# An antibody Fv against a DUF1851 domain-containing protein

The surface covered by the binder was an almost entirely helical patch on a DUF1851 domain-containing protein. Acidic side chains ran along it, interspersed with hydrophobic ones, while lysine and arginine supplied spots of positive charge. All structures and binding effects described here were predicted by computation, and none was measured in a laboratory.

Target sequence: MFYRDLFQVFGPDPLYKEEEGIAILREQYGIEAPEQIFKQIYCGLSNNSEFQTLYGHLNLKSLKWDLVRLKTAEFTKFGRNATYPDYMLEISEDFNACGSKFCIDAREEVANHWLKFGTWAEPPMFIERSLIIPGESGLHLMEGHTILGTLLGAIKYKFVQLADTHELYIASQK

Starting binder: VH: QITLKESGPTLVKPTQTLTLTCTVSGFSLTGHSVHWIRQPPGKALEWLGVIYVRGKTKYNAAFMSRLTITKDNSKNQVVLTMNNMDPVDTATYYCARLSEYQPGTTYWGQGTLVTVSS VL: DIQMTQSPSSLSASVGDRVTITCKASQDIEDELAWYQQKPGKAPKLLIYDADTRQTGVPDRFSGSGYGTDFTFTISSLQPEDIATYFCQQSFTYPWTFGQGTKLEIK

Here is the predicted structure of the unmutated complex.
């Protein structure tokens, strides 16, 4: 089961087949991943054209997902390897001259989580660059451009009391 | 292939409004920001401003009272408008795809010289 | 605004010489400094970003170093095609600002 095959599992409206499609991946194809990865990437982005271009060659059974924590300073250069760096930059700049918690996020519960815990509620998702670009090292941001942009804005403009470390998912070769 | 090309008048009279169009190819304005930068003859480059993917703008405070940057994503065009031109505004004007988060990924237009004189 | 001061303003050297150009920022910009090459009538060409990272396709003779306020750009062995103006640029904060340039000539 490759990433390109996910469209055959979830079809054109993946949310209507989320539960059934995830069960097929787990039970029929033996795919192992965190629940957030199944929902947000394998299901939610199964027919996304840029994801198919970038990740279509990945064998999902051969991927290992780890949830890790890194210090705040380690995130400052991760925009280097993002698919949408300028969107992320624009998000980070929303903190400049901001007077409201809604600059963090328009959804009150999301903004309140940042204010209370100094970090995201659901981690961003990275993949080792060698899996998508032969010979490259480091981490590539697959999903979470908004929340990484929020973290980078909080670092630069100090609108939020940040936690010392932040969680992220990393995909690597089994 | 990624390209940017500036077009517009090469001669402008003092007090007139300059309008320059940057036409982009090989990338989408919905995914990348575009900057305007100028270079007076024999002098340092001057950053004028940026338009982001969602259309938010930032301007150099020295120019912001007379500077507007807009875009049309469907036409692949970014437009610089500068009011009340003066001979000191004589410069080569560049549009460029630059990124704070990916500073190694840069693409510059060839530039267009705008002369401001009577 | 952050002022970028380059030294020297002009330089004449022989092929094979080691060339060094310095750039000083008026405040701490961490490593958010780029070095550009510009030939007459051409748009600037990026050589170095993040103070010390060479752009893809740029020859190994070009290098950069520094952090904070003091930055150095080096050509280890000058070549005839390196005749140009070189300048630094900070991207730490808006407005982005540029050094006045160093005009490099071959003896």
């Amino acid at each position: 089961m490759f990433y390109r095959d996910l469209f055959q599992v979830f079809g054109p409206d993946p949310l209507y087949k989320e539960e059934e499609g995830i069960a097929i991946l787990r039970e029929q194809y033996g795919i192992e991943a965190p629940e957030q990865i199944f929902k947000q990437i394998y299901c939610g982005l199964s027919n996304n054209s840029e994801f198919q271009t970038l990740y279509g060659h990945l064998n999902l059974k051969s991927l290992k997902w780890d949830l890790v924590r890194l210090k705040t300073a380690e995130f400052t250069k991760f925009g280097r390897n993002a698919t949408y760096p300028d969107y992320m930059l624009e998000i980070s700049e929303d903190f400049n001259a901001c007077g409201s918690k809604f600059c963090i996020d328009a959804r009150e519960e999301v903004a309140n989580h940042w204010l209370k815990f100094g970090t995201w509620a659901e981690p961003p998702m990275f993949i080792e660059r060698s899996l998508i670009i032969p010979g490259e090292s480091g981490l590539h941001l697959m999903e979470g451009h908004t929340i990484l942009g929020t973290l980078l804005g909080a670092i630069k403009y100090k609108f939020v009391q940040l936690a010392d470390t932040h969680e992220l998912y990393i995909a690597s070769q089994k | 292939q990624i390209t940017l090309k500036e077009s517009g008048p090469t001669l402008v009279k003092p007090t007139q409004t300059l309008t320059l169009t940057c036409t982009v190819s090989g990338f989408s304005l919905t995914g990348h920001s575009v900057h305007w930068i100028r270079q007076p003859p024999g002098k340092a480059l001057e950053w004028l401003g940026v338009i982001y993917v969602r259309g938010k703008t930032k301007y150099n405070a020295a120019f912001m009272s007379r500077l507007t940057i807009t875009k049309d994503n469907s036409k692949n065009q970014v437009v610089l408008t500068m009011n009340n031109m003066d001979p000191v505004d004589t410069a080569t004007y560049y549009c460029a795809r630059l990124s704070e988060y990916q500073p190694g990924t840069t693409y510059w237009g060839q530039g267009t010289l705008v002369t401001v004189s009577s | 605004d952050i002022q970028m001061t380059q030294s020297p303003s002009s330089l004449s050297a022989s092929v094979g010489d080691r060339v060094t150009i310095t750039c000083k920022a008026s405040q701490d910009i961490e490593d958010e400094l780029a070095w550009y090459q510009q030939k007459p009538g051409k748009a600037p060409k990026l050589l170095i970003y993040d103070a010390d990272t060479r752009q893809t396709g740029v020859p190994d003779r070009f290098s950069g170093s520094g952090y904070g306020t003091d930055f150095t750009f080096t050509i280890s062995s000058l070549q005839p095609e390196d005749i140009a103006t070189y300048f630094c640029q900070q991207s730490f904060t808006y407005p982005w600002t540029f050094g006045q340039g160093t005009k490099l000539e071959i003896k």

Binder residues carry the prefix H: for the heavy chain or L: for the light chain, and unprefixed residues belong to the target. Numbering is sequential along each chain and follows no antibody scheme.

In the starting model, CDR-H1 met Asp86, and CDR-H2 lay along the stretch from Asp86 to Asp94. CDR-H3 covered the area around Arg80, Pro85 and Leu89, while light-chain aspartates paired with Lys77 and Arg80. Each variant was compared with its parent, the best design up to that point.

## 1. H:tyrosine 52 to serine

The H:tyrosine 52 to serine form of the binder was predicted to grip the target less tightly. In the parent, this CDR-H2 ring rested against Leu89, Glu90 and Glu93. The variant could not be placed reliably on the target, so its contacts were unknown. Serine was probably too small to cover the leucine and the nonpolar stems of the glutamates. The parent was kept.

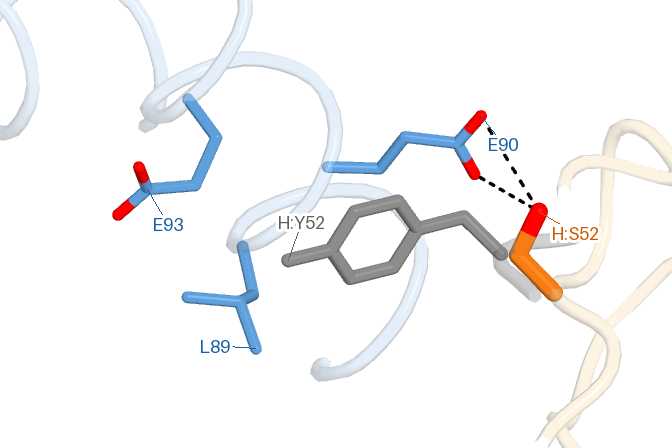
H:tyrosine 52 to serine, with the old side chain in gray, the new one in orange and target Leu89, Glu90 and Glu93 in blue. These views use one predicted model apiece and draw its polar contacts as dashes; a bond that most other predictions lack is treated as absent in the text.

## 2. L:aspartate 31 to glycine

With L:aspartate 31 changed to glycine, the parent was expected to remain the better binder. The CDR-L1 aspartate had formed a salt bridge with Lys77. No dependable bound arrangement emerged for the variant, but glycine could not supply that charge and may also have loosened the loop. The aspartate stayed.

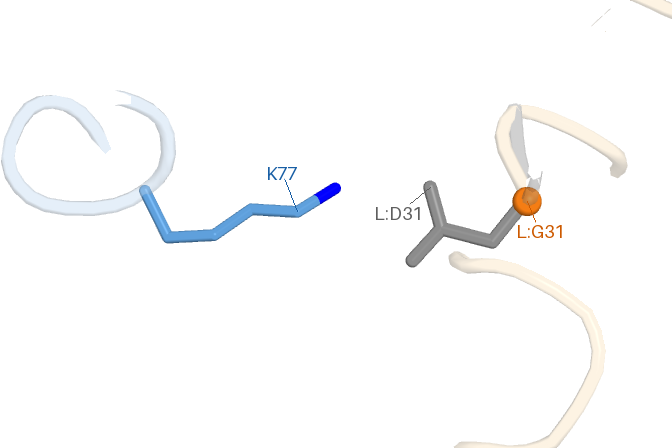
L:aspartate 31 to glycine beside target Lys77, with the variant laid onto the parent's pose.

## 3. H:glutamate 100 to phenylalanine

If tested, H:glutamate 100 to phenylalanine was expected to come out behind the parent. This CDR-H3 glutamate had touched Leu89, paired with Lys156 and hydrogen-bonded to Arg80 through its backbone, although it sat near the like charge of Glu93. The variant's position on the target was uncertain. Losing the salt bridge, or accommodating a bulky ring, plausibly cost more than relief from repulsion returned, and the mutation was dropped.

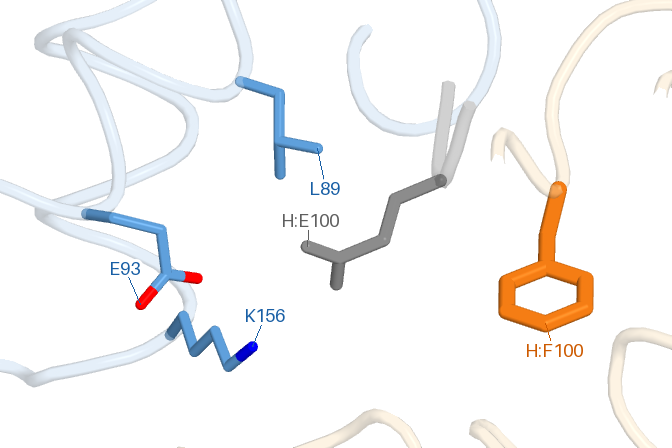
H:glutamate 100 to phenylalanine, with target Leu89, Glu93 and Lys156.

## 4. H:tyrosine 52 to phenylalanine

Due to H:tyrosine 52 to phenylalanine, the modelled interaction was reinforced. The ring still lay against Leu89 and Glu90, though no longer against Glu93, and H:Gln102 lost a hydrogen bond to the Ala82 backbone. These contacts did not explain the gain. One possibility was that the tyrosine hydroxyl had been partly buried without a good partner, so that removing it spared the cost of shedding water. This variant became the parent.

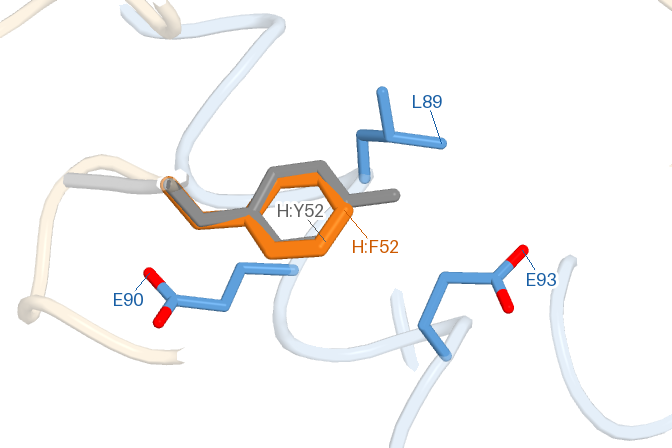
H:tyrosine 52 to phenylalanine, with target Leu89, Glu90 and Glu93.

## 5. L:threonine 93 to tyrosine

L:threonine 93 to tyrosine was flagged for a possible gain in predicted affinity. The CDR-L3 threonine had only grazed Lys156, whereas tyrosine packed against both Lys156 and Tyr157. Its longer reach and flat face likely suited the lysine's hydrocarbon stem and the neighbouring ring.

Elsewhere, H:Lys58 gave up its salt bridge with Glu93 and replaced H:Lys56 in hydrogen-bonding to that residue's backbone. H:Gln102 also lost its bond to the Arg80 backbone. The mutation was carried forward.

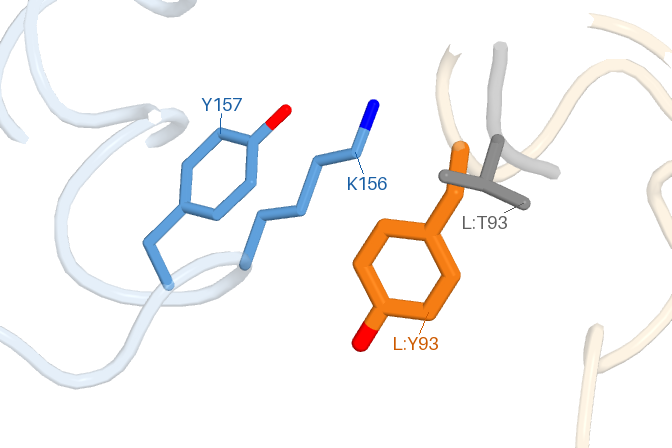
L:threonine 93 to tyrosine, with target Lys156 and Tyr157.

## 6. L:tyrosine 93 to phenylalanine

L:tyrosine 93 to phenylalanine read as a roughly neutral mutation for predicted binding. Phenylalanine kept the packing against Lys156 but lost Tyr157, and H:Lys56 and H:Lys58 returned to their earlier contacts with Glu93. The result suggested that a ring against Lys156 mattered more here than the hydroxyl did. The parent kept L:Tyr93.

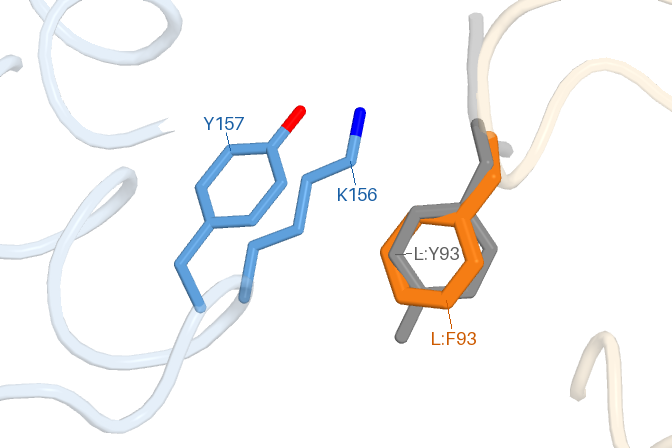
L:tyrosine 93 to phenylalanine, with target Lys156 and Tyr157.

## 7. H:glycine 31 to lysine and H:serine 33 to threonine

The form carrying both H:glycine 31 to lysine and H:serine 33 to threonine was predicted to hold the target more tightly. Both positions lay in CDR-H1. Where glycine had just brushed Asp86, lysine reached Glu50 and formed a salt bridge. Threonine kept the hydrogen bond from its backbone to Asp86 and added side-chain hydrogen bonding and packing with the same residue. H:Lys56 also regained its bond to the Glu93 backbone.

Either the new charge pair or the closer fit could have helped, and no variant separated them. Both mutations entered the parent.

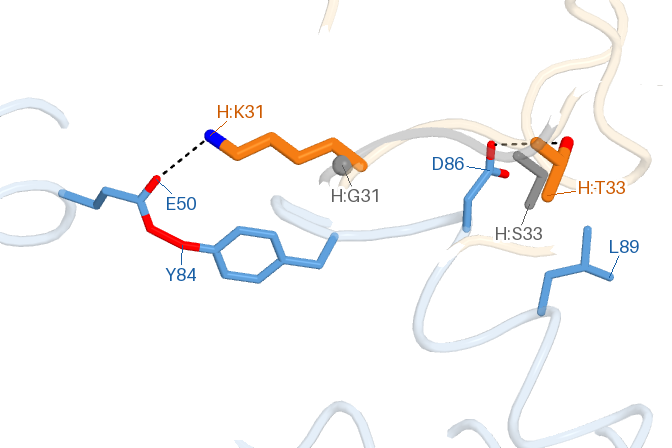
H:glycine 31 to lysine and H:serine 33 to threonine, with target Glu50, Tyr84, Asp86 and Leu89.

## 8. H:glutamine 102 to glycine

Set against H:glutamine 102 to glycine, the parent was predicted to be by far the better binder. The CDR-H3 glutamine had leaned on Pro85, while glycine made no lasting contact. The hydrogen bonds from H:Ser99 to Asp86 and from H:Tyr101 to Ser92 disappeared too. This suggested that a flexible glycine left the loop less able to hold its other side chains in place. Glutamine was retained.

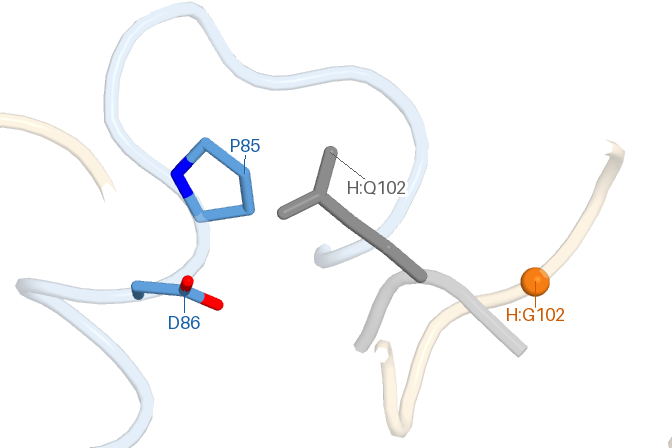
H:glutamine 102 to glycine, with target Pro85 and Asp86.

## 9. H:serine 99 to histidine

In a test, H:serine 99 to histidine would be expected to finish far behind the parent. The small CDR-H3 serine had hydrogen-bonded to the Asp86 side chain. Histidine instead bonded to the backbone of Pro85 and Asp86 and pressed against both residues and Leu89.

H:Tyr101 and H:Gln102 gained hydrogen bonds to Arg80, but H:Tyr101 came away from Pro85 and H:Val53 from Tyr87. The ring may have wedged into a tight space, making its own contacts at its neighbours' expense. It was not kept.

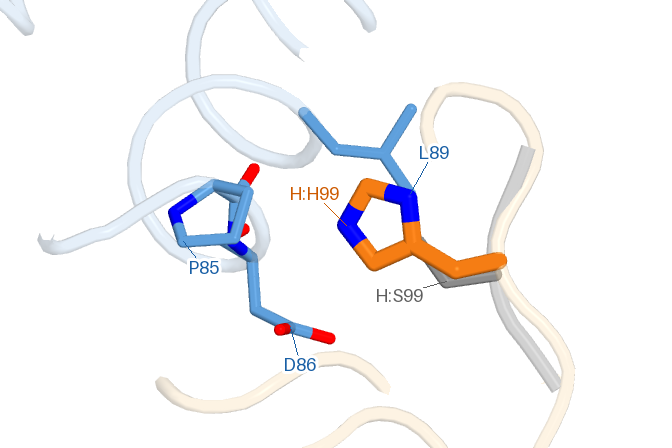
H:serine 99 to histidine, with target Pro85, Asp86 and Leu89.

## 10. H:tyrosine 101 to threonine

With H:tyrosine 101 to threonine, the computed interaction was severely undermined. This CDR-H3 tyrosine had nestled among Gly79, Pro85, Met88, Leu89 and Leu152 while hydrogen-bonding to Ser92. Threonine retained only Leu89. It appeared too short either to fill this largely hydrophobic site or to bring its hydroxyl to Ser92, and the parent stood.

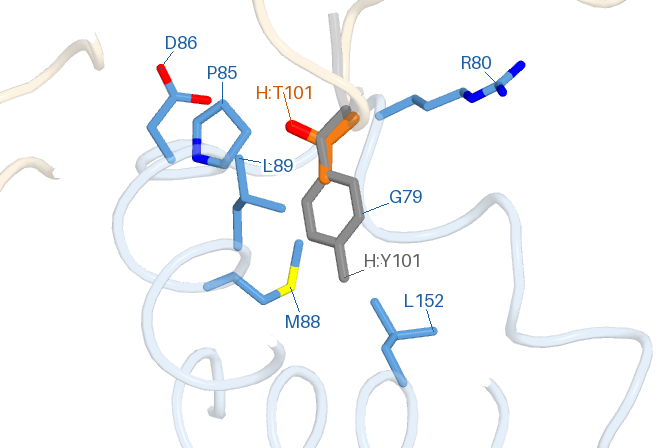
H:tyrosine 101 to threonine, with target Gly79, Arg80, Pro85, Asp86, Met88, Leu89 and Leu152.

## 11. H:threonine 33 to lysine and L:phenylalanine 92 to leucine

H:threonine 33 to lysine together with L:phenylalanine 92 to leucine was flagged for a large predicted loss of affinity. Lysine kept the backbone hydrogen bond to Asp86 and touched Asp86 and Leu89, but lacked threonine's side-chain bond. The bonds from H:Ser99 to Asp86 and from H:Tyr101 to Ser92 were lost, although H:Glu100 no longer sat close to Glu93.

In CDR-L3, leucine preserved phenylalanine's backbone hydrogen bond to Lys156. The contacts therefore pointed toward crowding by H:Lys33, but a cost from L:Leu92 could not be excluded. Neither mutation was adopted.

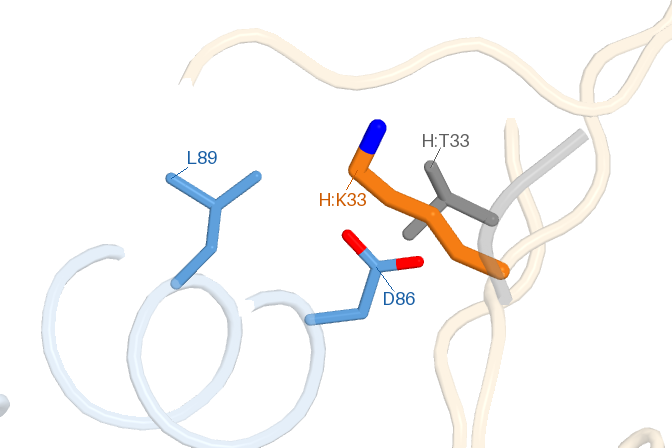
H:threonine 33 to lysine, with target Asp86 and Leu89.

## 12. H:threonine 33 to arginine

H:threonine 33 to arginine amounted to a major downgrade in predicted binding. Arginine kept the backbone bond, packed against Asp86 and Leu89, and replaced threonine's side-chain hydrogen bond with a salt bridge to Asp86. As in the lysine variant, H:Glu100 moved clear of Glu93, while H:Ser99 and H:Tyr101 lost their bonds to Asp86 and Ser92, respectively. A complementary charge apparently could not compensate for a long side chain disturbing CDR-H3. Threonine stayed.

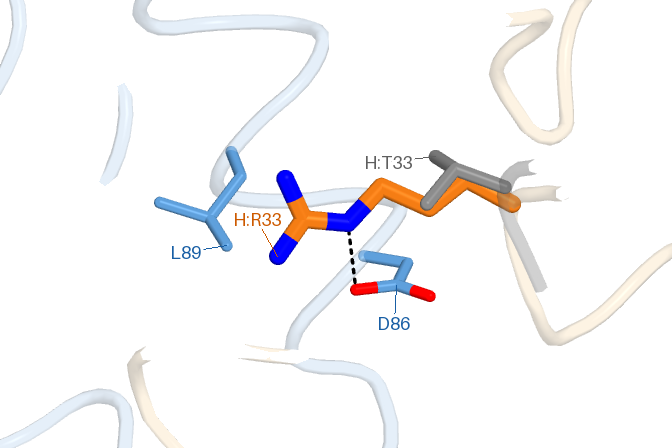
H:threonine 33 to arginine, with target Asp86 and Leu89.

## 13. H:phenylalanine 52 to tyrosine

The H:phenylalanine 52 to tyrosine form was predicted to grip the target far less tightly. In this background both rings contacted Leu89, Glu90 and Glu93, and the only contact lost was between H:Tyr101 and Gly79. That hardly explained so large an effect, but the direction agreed with variant 4 and again suggested that the hydroxyl was poorly accommodated. Phenylalanine was retained.

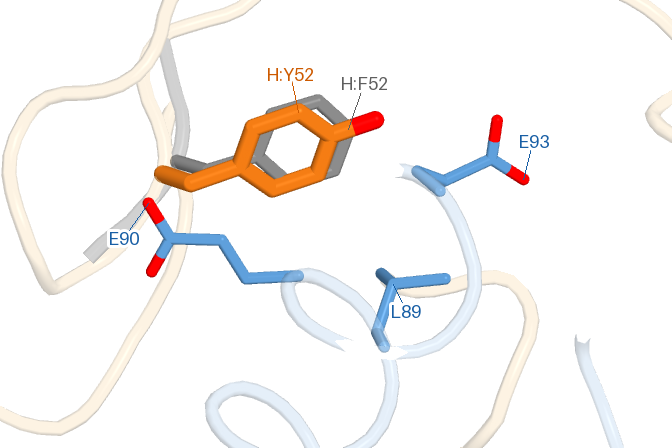
H:phenylalanine 52 to tyrosine, with target Leu89, Glu90 and Glu93.

## 14. H:serine 99 to asparagine

If H:serine 99 to asparagine went ahead, the parent was expected to remain the stronger binder. Asparagine still hydrogen-bonded to Asp86 and also packed against it. H:Gln102 gained contacts with Arg80, and H:Tyr101 gained packing against Ser92, but H:Tyr101 left Pro85, as it had in the histidine variant. Both results suggested that extra bulk here shifted the neighbouring tyrosine. Serine was kept.

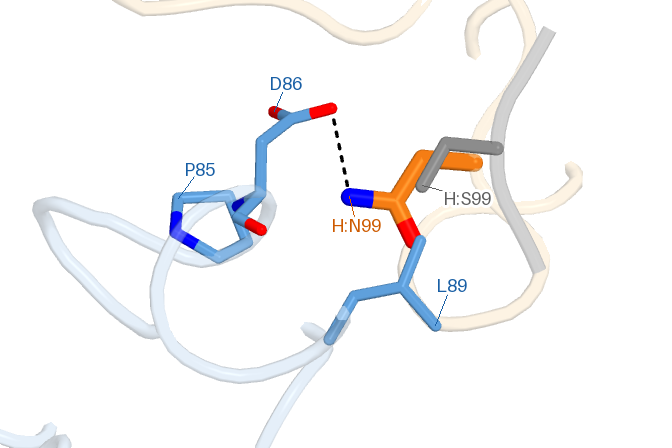
H:serine 99 to asparagine, with target Pro85, Asp86 and Leu89.

## The resulting design

The best design overall was variant 7, which had a confidently modelled interface and was predicted to bind far better than the start. It carried H:glycine 31 to lysine, H:serine 33 to threonine, H:tyrosine 52 to phenylalanine and L:threonine 93 to tyrosine.

Final binder: VH: QITLKESGPTLVKPTQTLTLTCTVSGFSLTKHTVHWIRQPPGKALEWLGVIFVRGKTKYNAAFMSRLTITKDNSKNQVVLTMNNMDPVDTATYYCARLSEYQPGTTYWGQGTLVTVSS VL: DIQMTQSPSSLSASVGDRVTITCKASQDIEDELAWYQQKPGKAPKLLIYDADTRQTGVPDRFSGSGYGTDFTFTISSLQPEDIATYFCQQSFYYPWTFGQGTKLEIK

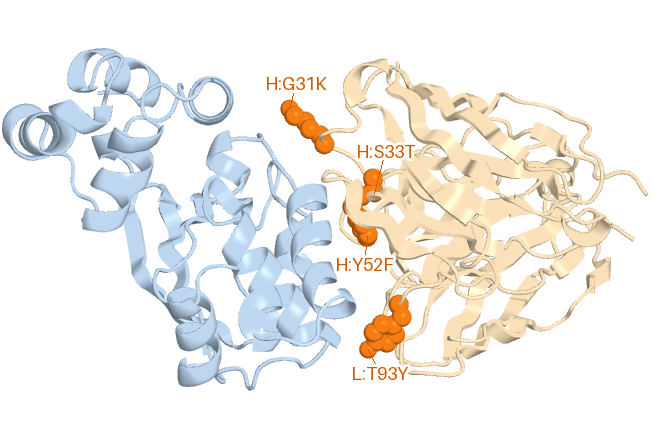
The whole final complex, with the target in pale blue, the binder in pale orange and side chains that differ from the start as orange spheres.

## What this target wanted from a binder

The predictions favored aromatic rings matched to their surroundings: tyrosine at H:101 for the hydrophobic site beside Ser92, phenylalanine at H:52 over Leu89 and Glu90, and either ring at L:93 against Lys156. Around Asp86 they favored small hydroxyl-bearing residues, H:Thr33 and H:Ser99, with H:Gln102 resting on nearby Pro85.

They also favored keeping L:Asp31 opposite Lys77 and H:Glu100 opposite Lys156. H:Lys31 paired with Glu50, though its benefit was never separated from that of H:Thr33. H:Arg54 and H:Lys56 met the acidic patch at Glu90 and Asp94, and L:Asp50 met Arg80, but these positions were not varied.

The changes to avoid, on these predictions, were bulky residues at H:33 or H:99, serine or tyrosine at H:52, a short side chain at H:101, phenylalanine at H:100, and glycine at H:102 or L:31. Near Asp86, preserving the fit of CDR-H3 appeared to matter more than adding contacts, even a salt bridge.